The target was NrdH-redoxin from Actinomycetota.

Target sequence: MGVPVSDVTIYWRPMCGYCETLKASLSRRGVTYRTVDIWRDRSKAEIVRAATGGDEIVPTVQVGDRFFVNPSADEVVAALGG

Starting antibody Fv, numbered sequentially along each chain: VH: QVQLVQSGAEVKKPGSSVKVSCKASGGTDDNYRISWVRQAPGQGLEYLGVIIPDFGITRYNQKFKGRVTITADKSTSTAYMELSSLRSEDTAVYYCARDEIVIVGRGQVDYWGQGTMVTVSS VL: DVVMTQSPLSLPVTLGQPASISCRSSQSLVNALGQNQLYWFQQRPGQSPRRLIYKASNRDSGVPDRFSGSGSGTDFTLKISRVEAEDVGVYYCMQRLRGIATFGQGTKLEIK

Structure prediction before any mutation:
Amino acid sequence: MGVPVSDVTIYWRPMCGYCETLKASLSRRGVTYRTVDIWRDRSKAEIVRAATGGDEIVPTVQVGDRFFVNPSADEVVAALGG
Amino acid sequence: QVQLVQSGAEVKKPGSSVKVSCKASGGTDDNYRISWVRQAPGQGLEYLGVIIPDFGITRYNQKFKGRVTITADKSTSTAYMELSSLRSEDTAVYYCARDEIVIVGRGQVDYWGQGTMVTVSS
Amino acid sequence: DVVMTQSPLSLPVTLGQPASISCRSSQSLVNALGQNQLYWFQQRPGQSPRRLIYKASNRDSGVPDRFSGSGSGTDFTLKISRVEAEDVGVYYCMQRLRGIATFGQGTKLEIK
């Protein structure tokens, strides 16, 4: 068993219902994650735009080098296993 | 797998408005955008704007600021583009296009409607 | 506004021979993830456009492997290794750096 590494980053913004639902679901499943508020950190909005083909779509979830647009919690968990 | 069917051709007078519909059938309703593109007779492609319905995001080409409105009705899987204050220069075929927003992986596919001819003449 | 410039605008080609279309942007198309936000479209006579290439070099599903894209930054190329009759049409490059796209002028490919 290796040391757990947080490999999940959730790019989000205030007043995003999908973002809150996803964070809650991942927390219930015991997934550790970091969050980035892209309204507060505008340089990180460029990462979101790059990941989505030019749009500020949140939630956008980074798992390692991979980005997922508005994933389900199941999809995030699956990405951690693979 | 996704089919986009647009509303029929329209003939309009200068100063009026036109609203073109784009109805999707098939496919999933996740993480997609609808773009609007036009093509004047014998000319190239020109981007009007985009909507991402699930997220309430719209963006417009500044050339058309104030004249273009893009909306969507998720209950009918239909996107709309309305162009106001029509001029003869707005005579064109108007296309809707849909692409899946896929950040990781490949096999991205875009889908295009058949086009809607809008003719502006007095 | 990003200006996209295609060359040539008219491209007569003999069947079975290669074709090459150039696209230059007025600014770099490399995004924060190092990806080139450059796309190629084909419009056959009387038809709607169809995307061939996304992110400079990736073929869309169902696009024949005789089509390939290359380039980075501001200079991009679409190549057709052996032109077939069904390749007649107009080819457009497009950038989509921030969700507002601009197209090149188009390159009309014809069989001579």
């Amino acid at each position: 068993m290796g040391v757990p590494v947080s490999d999940v980053t959730i790019y989000w913004r205030p007043m995003c219902g999908y973002c809150e639902t996803l964070k809650a679901s991942l927390s219930r499943r015991g997934v550790t994650y970091r969050t980035v508020d892209i309204w507060r950190d505008r340089s990180k909005a460029e990462i979101v735009r790059a990941a989505t083909g030019g749009d500020e779509i949140v939630p956008t979830v980074q798992v390692g080098d991979r980005f997922f647009v508005n994933p389900s919690a199941d999809e995030v968990v699956a990405a951690l296993g693979g | 797998q996704v089919q986009l069917v647009q509303s029929g051709a329209e003939v309009k007078k200068p100063g009026s408005s036109v609203k073109v519909s784009c109805k999707a059938s098939g496919g999933t309703d996740d993480n997609y955008r609808i773009s609007w593109v036009r093509q004047a007779p014998g000319q190239g492609l020109e981007y009007l704007g985009v909507i991402i319905p699930d997220f309430g995001i719209t963006r417009y080409n500044q050339k058309f600021k104030g004249r273009v409105t893009i909306t969507a009705d998720k209950s009918t899987s239909t996107a709309y583009m309305e162009l106001s204050s029509l001029r003869s220069e707005d005579t064109a075929v108007y296309y809707c296009a849909r692409d899946e927003i896929v950040i990781v992986g490949r096999g991205q596919v875009d889908y295009w409607g058949q086009g809607t001819m809008v003719t502006v003449s007095s | 506004d990003v200006v996209m410039t295609q060359s040539p605008l008219s491209l007569p080609v003999t069947l079975g021979q290669p074709a090459s279309i150039s696209c230059r942007s007025s600014q770099s198309l490399v995004n924060a993830l190092g990806q080139n936000q450059l796309y190629w479209f084909q419009q056959r006579p009387g038809q709607s456009p169809r995307r061939l290439i996304y992110k400079a070099s990736n073929r869309d599903s169902g696009v024949p492997d005789r089509f390939s894209g290359s380039g980075s930054g501001t200079d991009f190329t679409l190549k057709i290794s052996r032109v077939e009759a069904e390749d007649v049409g107009v080819y457009y490059c497009m950038q989509r750096l921030r969700g507002i796209a601009t197209f090149g002028q188009g390159t009309k490919l014809e069989i001579k």

All structures were computed, and every verdict on binding came from a prediction, not a measurement.

Trial 1 made VH N31→I in CDR-H1 and gave a far poorer predicted binder than the start. The asparagine had rested against target V69 and hydrogen-bonded to its backbone. An isoleucine side chain cannot make that bond, a possible cause, although the variant had no reliable pose to inspect.

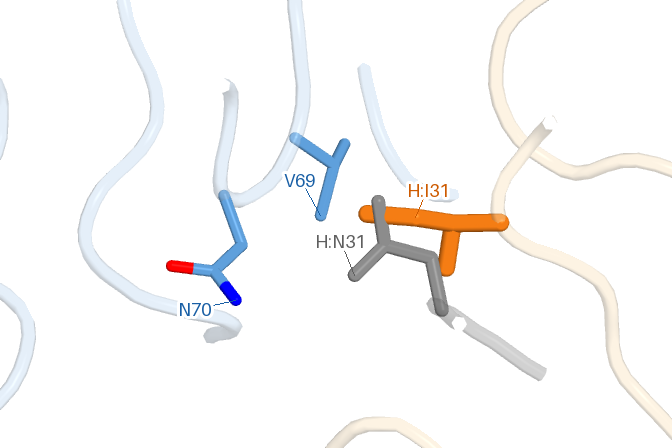
VH N31→I, with the old side chain in gray, the new one in orange and target V69 and N70 in blue. In every panel, a dashed line is a polar contact in that particular model; the description keeps to bonds found in a majority of the models.

In trial 2, VL L33→V in CDR-L1 was expected to make a much weaker binder. Leucine had covered a hydrophobic patch of target A50, A51 and F67. The variant could not be placed with confidence; valine was perhaps too short to reach the patch.

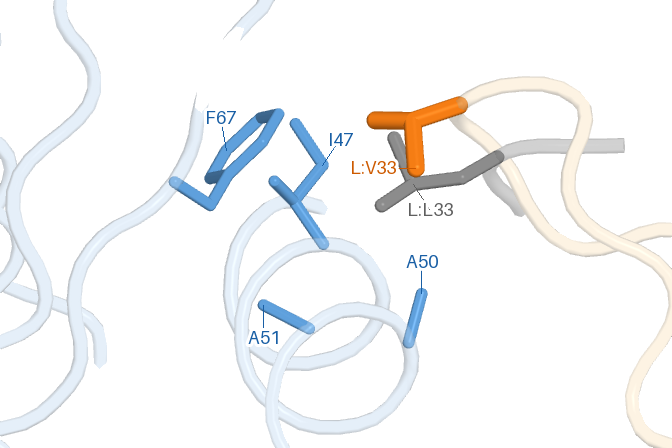
VL L33→V beside target I47, A50, A51 and F67.

Trial 3, VH I101→Q in CDR-H3, produced a far poorer predicted binder. Isoleucine had nestled among target T52, I57 and V69. No dependable pose emerged, and a polar amide probably suited this largely nonpolar surface badly.

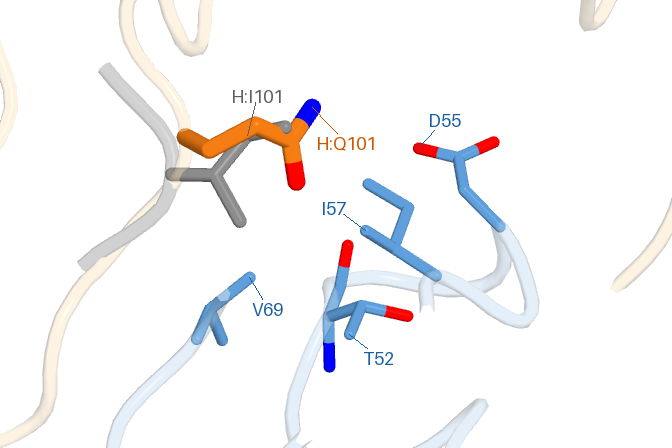
VH I101→Q with target T52, D55, I57 and V69.

Trial 4 combined VH R33→H in CDR-H1 with VL L33→F, and a much weaker binder was expected. Arginine had formed a salt bridge with target D55 and a hydrogen bond to the T52 backbone. The shorter, mostly neutral histidine may have lost both, and phenylalanine may have crowded the leucine's patch. The pose was uncertain, and the two effects could not be separated.

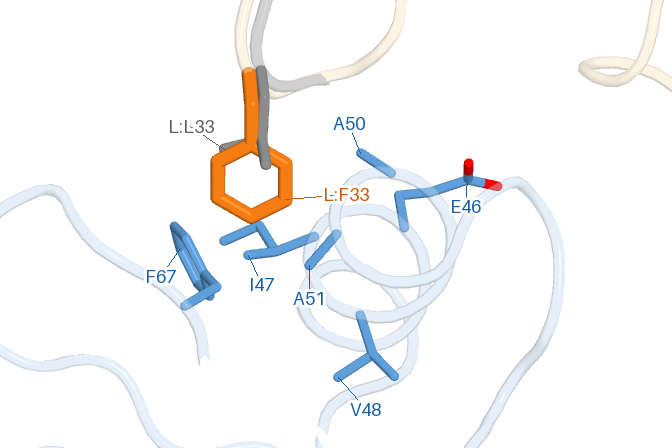
VL L33→F laid onto the earlier pose, near target A50, A51 and F67.

With VL A32→Y in CDR-L1, trial 5 was a poorer predicted binder. Alanine had sat against E46 and I47 on a target helix. A large ring may not have fitted there, though the variant's placement was unreliable. The start remained the running best.

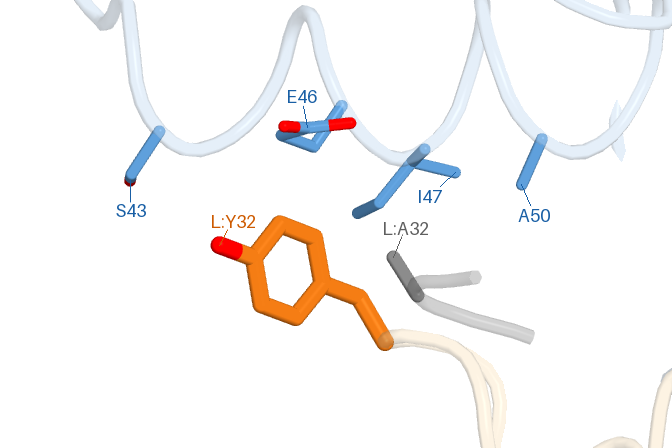
VL A32→Y beside target S43, E46, I47 and A50.

Trial 6 paired VH R59→Y in CDR-H2 with VH V102→K in CDR-H3 and gave a better predicted binder. Arginine's salt bridge with target D55 gave way to a tyrosine that only grazed D55 and E56. Valine had made no steady contact, whereas lysine lay against target N70, hydrogen-bonded to its backbone and formed a salt bridge with E75. Elsewhere, VH N31 moved its hydrogen bond from the target V69 backbone to N70, VH Q108 gained one to the target G53 backbone, and VH I101 lost contact with target T52. Lysine's reach and charge offered a plausible explanation, but this trial isolated neither mutation. Both were carried forward.

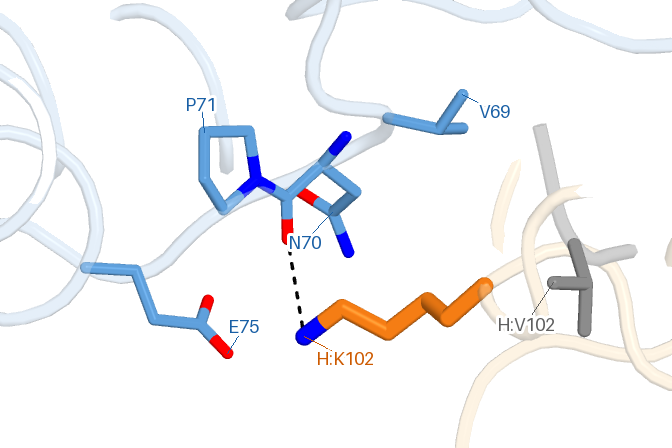
VH V102→K with target V69, N70, P71 and E75, the old binder laid onto the new pose.

Trial 7 introduced VH Y59→W and VL L33→V, and was expected to be a much weaker binder than the new running best. Tyrosine had hardly met the target, while leucine had covered A50, A51 and F67. No trustworthy pose was found. Judging by trial 2, the valine alone may have accounted for the decline.

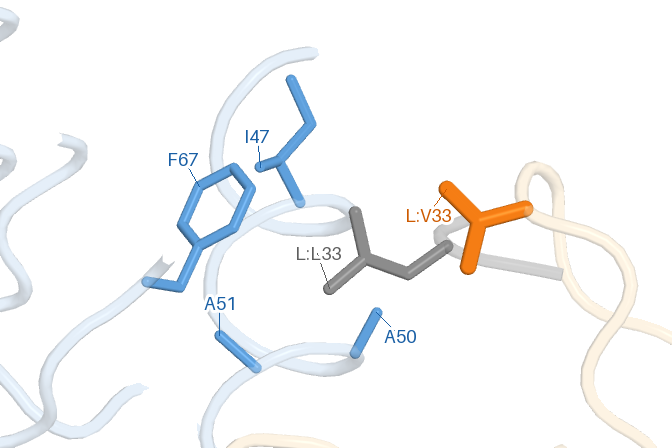
VL L33→V laid onto the earlier pose, beside target I47, A50, A51 and F67.

VH N31→F and, in CDR-L3, VL R98→E made trial 8 a poorer predicted binder. Phenylalanine leaned on target N70 in place of asparagine's hydrogen bond, and VH K102 lost its bond to that residue's backbone. Arginine had paired with target E46 while lying near the like-charged R49; glutamate paired with R49 instead. The new charge pair apparently did not repay the lost polar contacts.

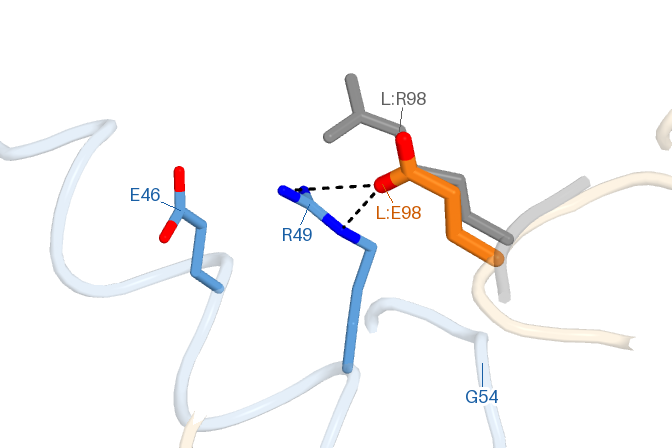
VL R98→E with target E46, R49 and G54.

Trial 9 tested VH F55→N in CDR-H2 with VL L33→I and yielded a far poorer predicted binder. The phenyl ring had lain against target Y18, I57 and N70, and the leucine against A50, A51 and F67. The new pose was unresolved. Either the lost aromatic surface or isoleucine's branching near the backbone could have spoiled the fit.

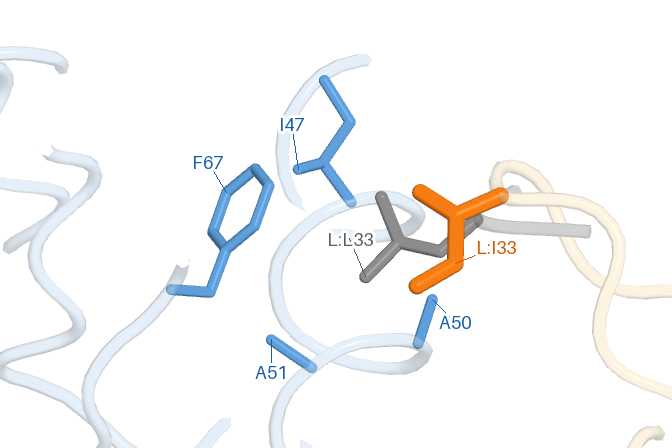
VL L33→I laid onto the earlier pose, near target I47, A50, A51 and F67.

Trial 10 made VH G107→H and VH V109→L, both in CDR-H3, and was expected to be a much stronger binder. Glycine had lacked any steady contact, but histidine settled against target T52 and G53 and hydrogen-bonded to the G53 backbone. A polar ring seemed well suited to this loop, where the target's glycine left the backbone accessible. Neither residue at VH 109 engaged the target steadily, although an indirect contribution remained possible. Both mutations joined the running best.

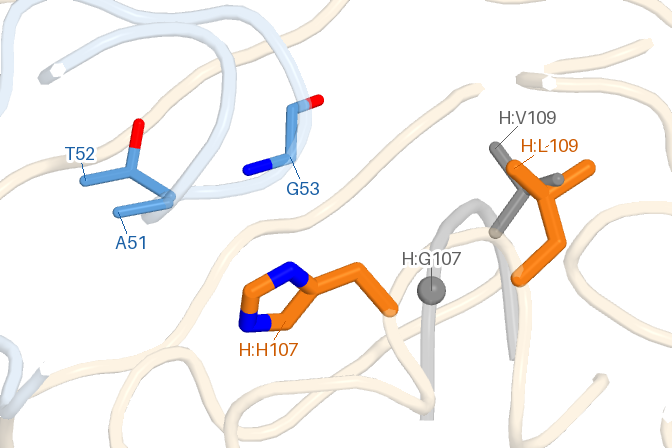
VH G107→H and VH V109→L with target A51, T52 and G53.

In trial 11, VH Y59→W with VH H107→Y gave a far poorer predicted binder. Tryptophan lost the old tyrosine's faint contact with target R49 and D55. The new tyrosine at VH 107 kept histidine's packing and hydrogen-bonded to the backbones of target A51, T52 and G53. VH N31 gained packing against target N70, while VH D54 lost it against target Y18. These contacts did not explain so large a decline.

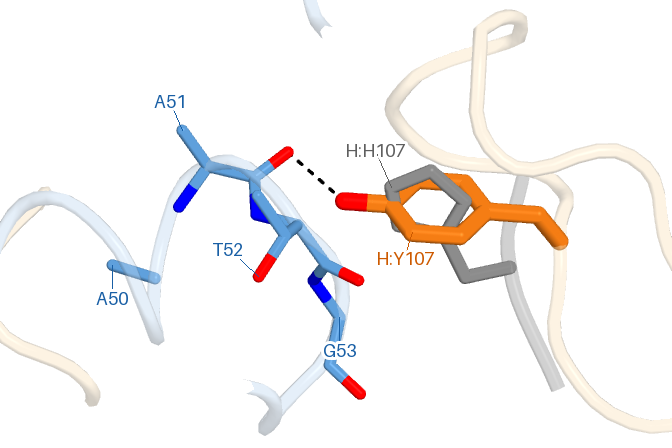
VH H107→Y beside target A50, A51, T52 and G53.

Trial 12 carried only VH R33→S, and a much weaker binder was expected. The variant had no reliable pose. Short, uncharged serine presumably could replace neither arginine's salt bridge with target D55 nor its hydrogen bond to the T52 backbone.

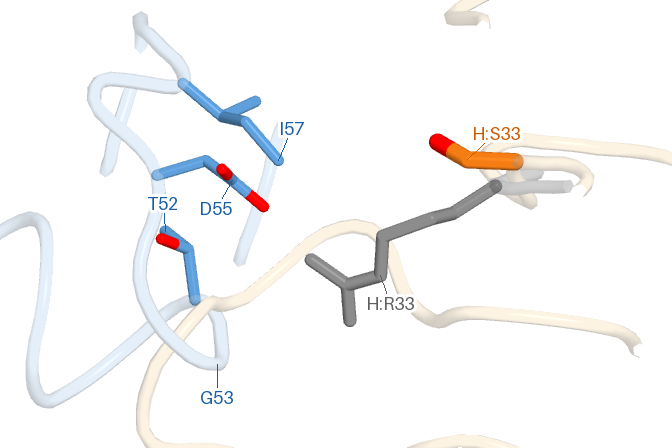
VH R33→S laid onto the earlier pose, with target T52, G53, D55 and I57.

VH K102→L, in trial 13, made a far poorer predicted binder. Lysine had reached target E75 and the N70 backbone; with leucine, the complex could not be modelled confidently. Together with the starting valine's lack of contact, this suggested that the site favored a long, positive side chain over a hydrophobic one.

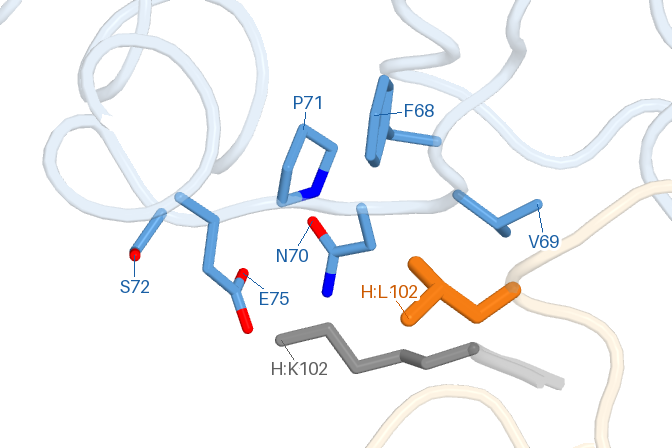
VH K102→L laid onto the earlier pose, near target N70, P71, S72 and E75.

Trial 14 combined VH F55→T with VH Q108→N in CDR-H3 and was expected to be a much weaker binder. Of the ring's partners, target Y18, I57 and N70, threonine merely brushed I57, and VH D54 also lost contact with target Y18. Asparagine preserved glutamine's hydrogen bond to the target G53 backbone. The missing ring was thus the likelier cause, though it was never tested alone.

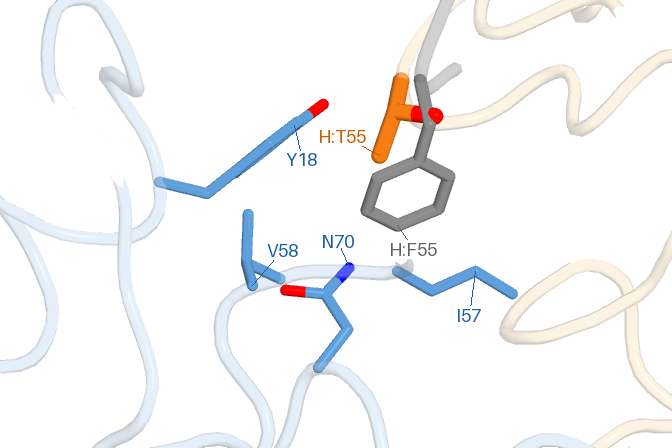
VH F55→T with target Y18, I57, V58 and N70.

Trial 15 put VH K102→N and VH V104→T into CDR-H3, giving a far poorer predicted binder. The pose shifted, and lysine's links to target N70 and E75 were replaced by a backbone hydrogen bond with target D7. Threonine lost valine's light contact with target A51, F67 and V69. VH D54, I101 and H107 also stopped packing against target Y18, I57 and T52, respectively. Removing the charge may have loosened the pose, but the threonine could have contributed.

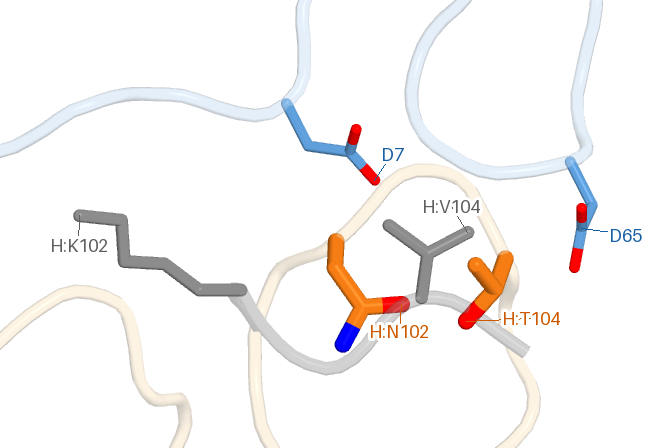
VH K102→N and VH V104→T with target D7 and D65, the old binder laid onto the new pose.

Trial 16, VH Y59→R, restored the starting residue and was a better predicted binder. Tyrosine had only skimmed target R49 and D55. Arginine lay near the like-charged R49 without regaining its salt bridge to D55, so its contacts did not explain the gain. The mutation was kept.

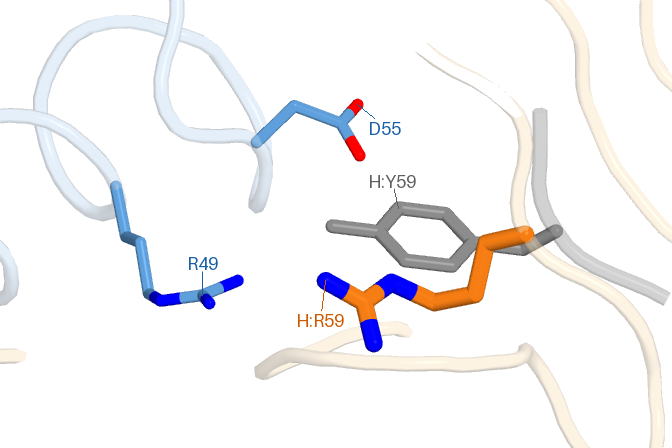
VH Y59→R beside target R49 and D55.

The trial 16 design was the best overall, with a confidently modelled interface. It differed from the start by VH V102→K, G107→H and V109→L, and was expected to be a much stronger binder.

Final sequence: VH: QVQLVQSGAEVKKPGSSVKVSCKASGGTDDNYRISWVRQAPGQGLEYLGVIIPDFGITRYNQKFKGRVTITADKSTSTAYMELSSLRSEDTAVYYCARDEIKIVGRHQLDYWGQGTMVTVSS VL: DVVMTQSPLSLPVTLGQPASISCRSSQSLVNALGQNQLYWFQQRPGQSPRRLIYKASNRDSGVPDRFSGSGSGTDFTLKISRVEAEDVGVYYCMQRLRGIATFGQGTKLEIK

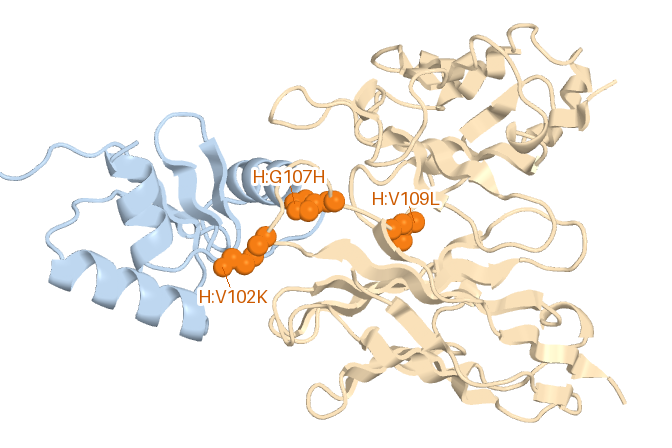
The whole final complex, with the target in pale blue, the binder in pale orange and the side chains that differ from the start as orange spheres.

The predictions favored long, positive side chains at VH 33 and VH 102, facing target D55 and E75, and arginine over tyrosine at VH 59. They also favored closely fitting nonpolar residues: VH I101 against target I57 and V69, VL L33 against target A50, A51 and F67, and a small VL A32 against the helix. On evidence from paired mutations only, they preferred an aromatic VH F55 beside target Y18, VH H107 along the target T52–G53 backbone, and VL R98 opposite target E46. The changes to avoid were replacing the hydrogen-bonding VH N31 with a hydrophobic residue, removing either charge at VH 33 or 102, making VH 101 polar, shortening VL 33 and putting a bulky ring at VL 32.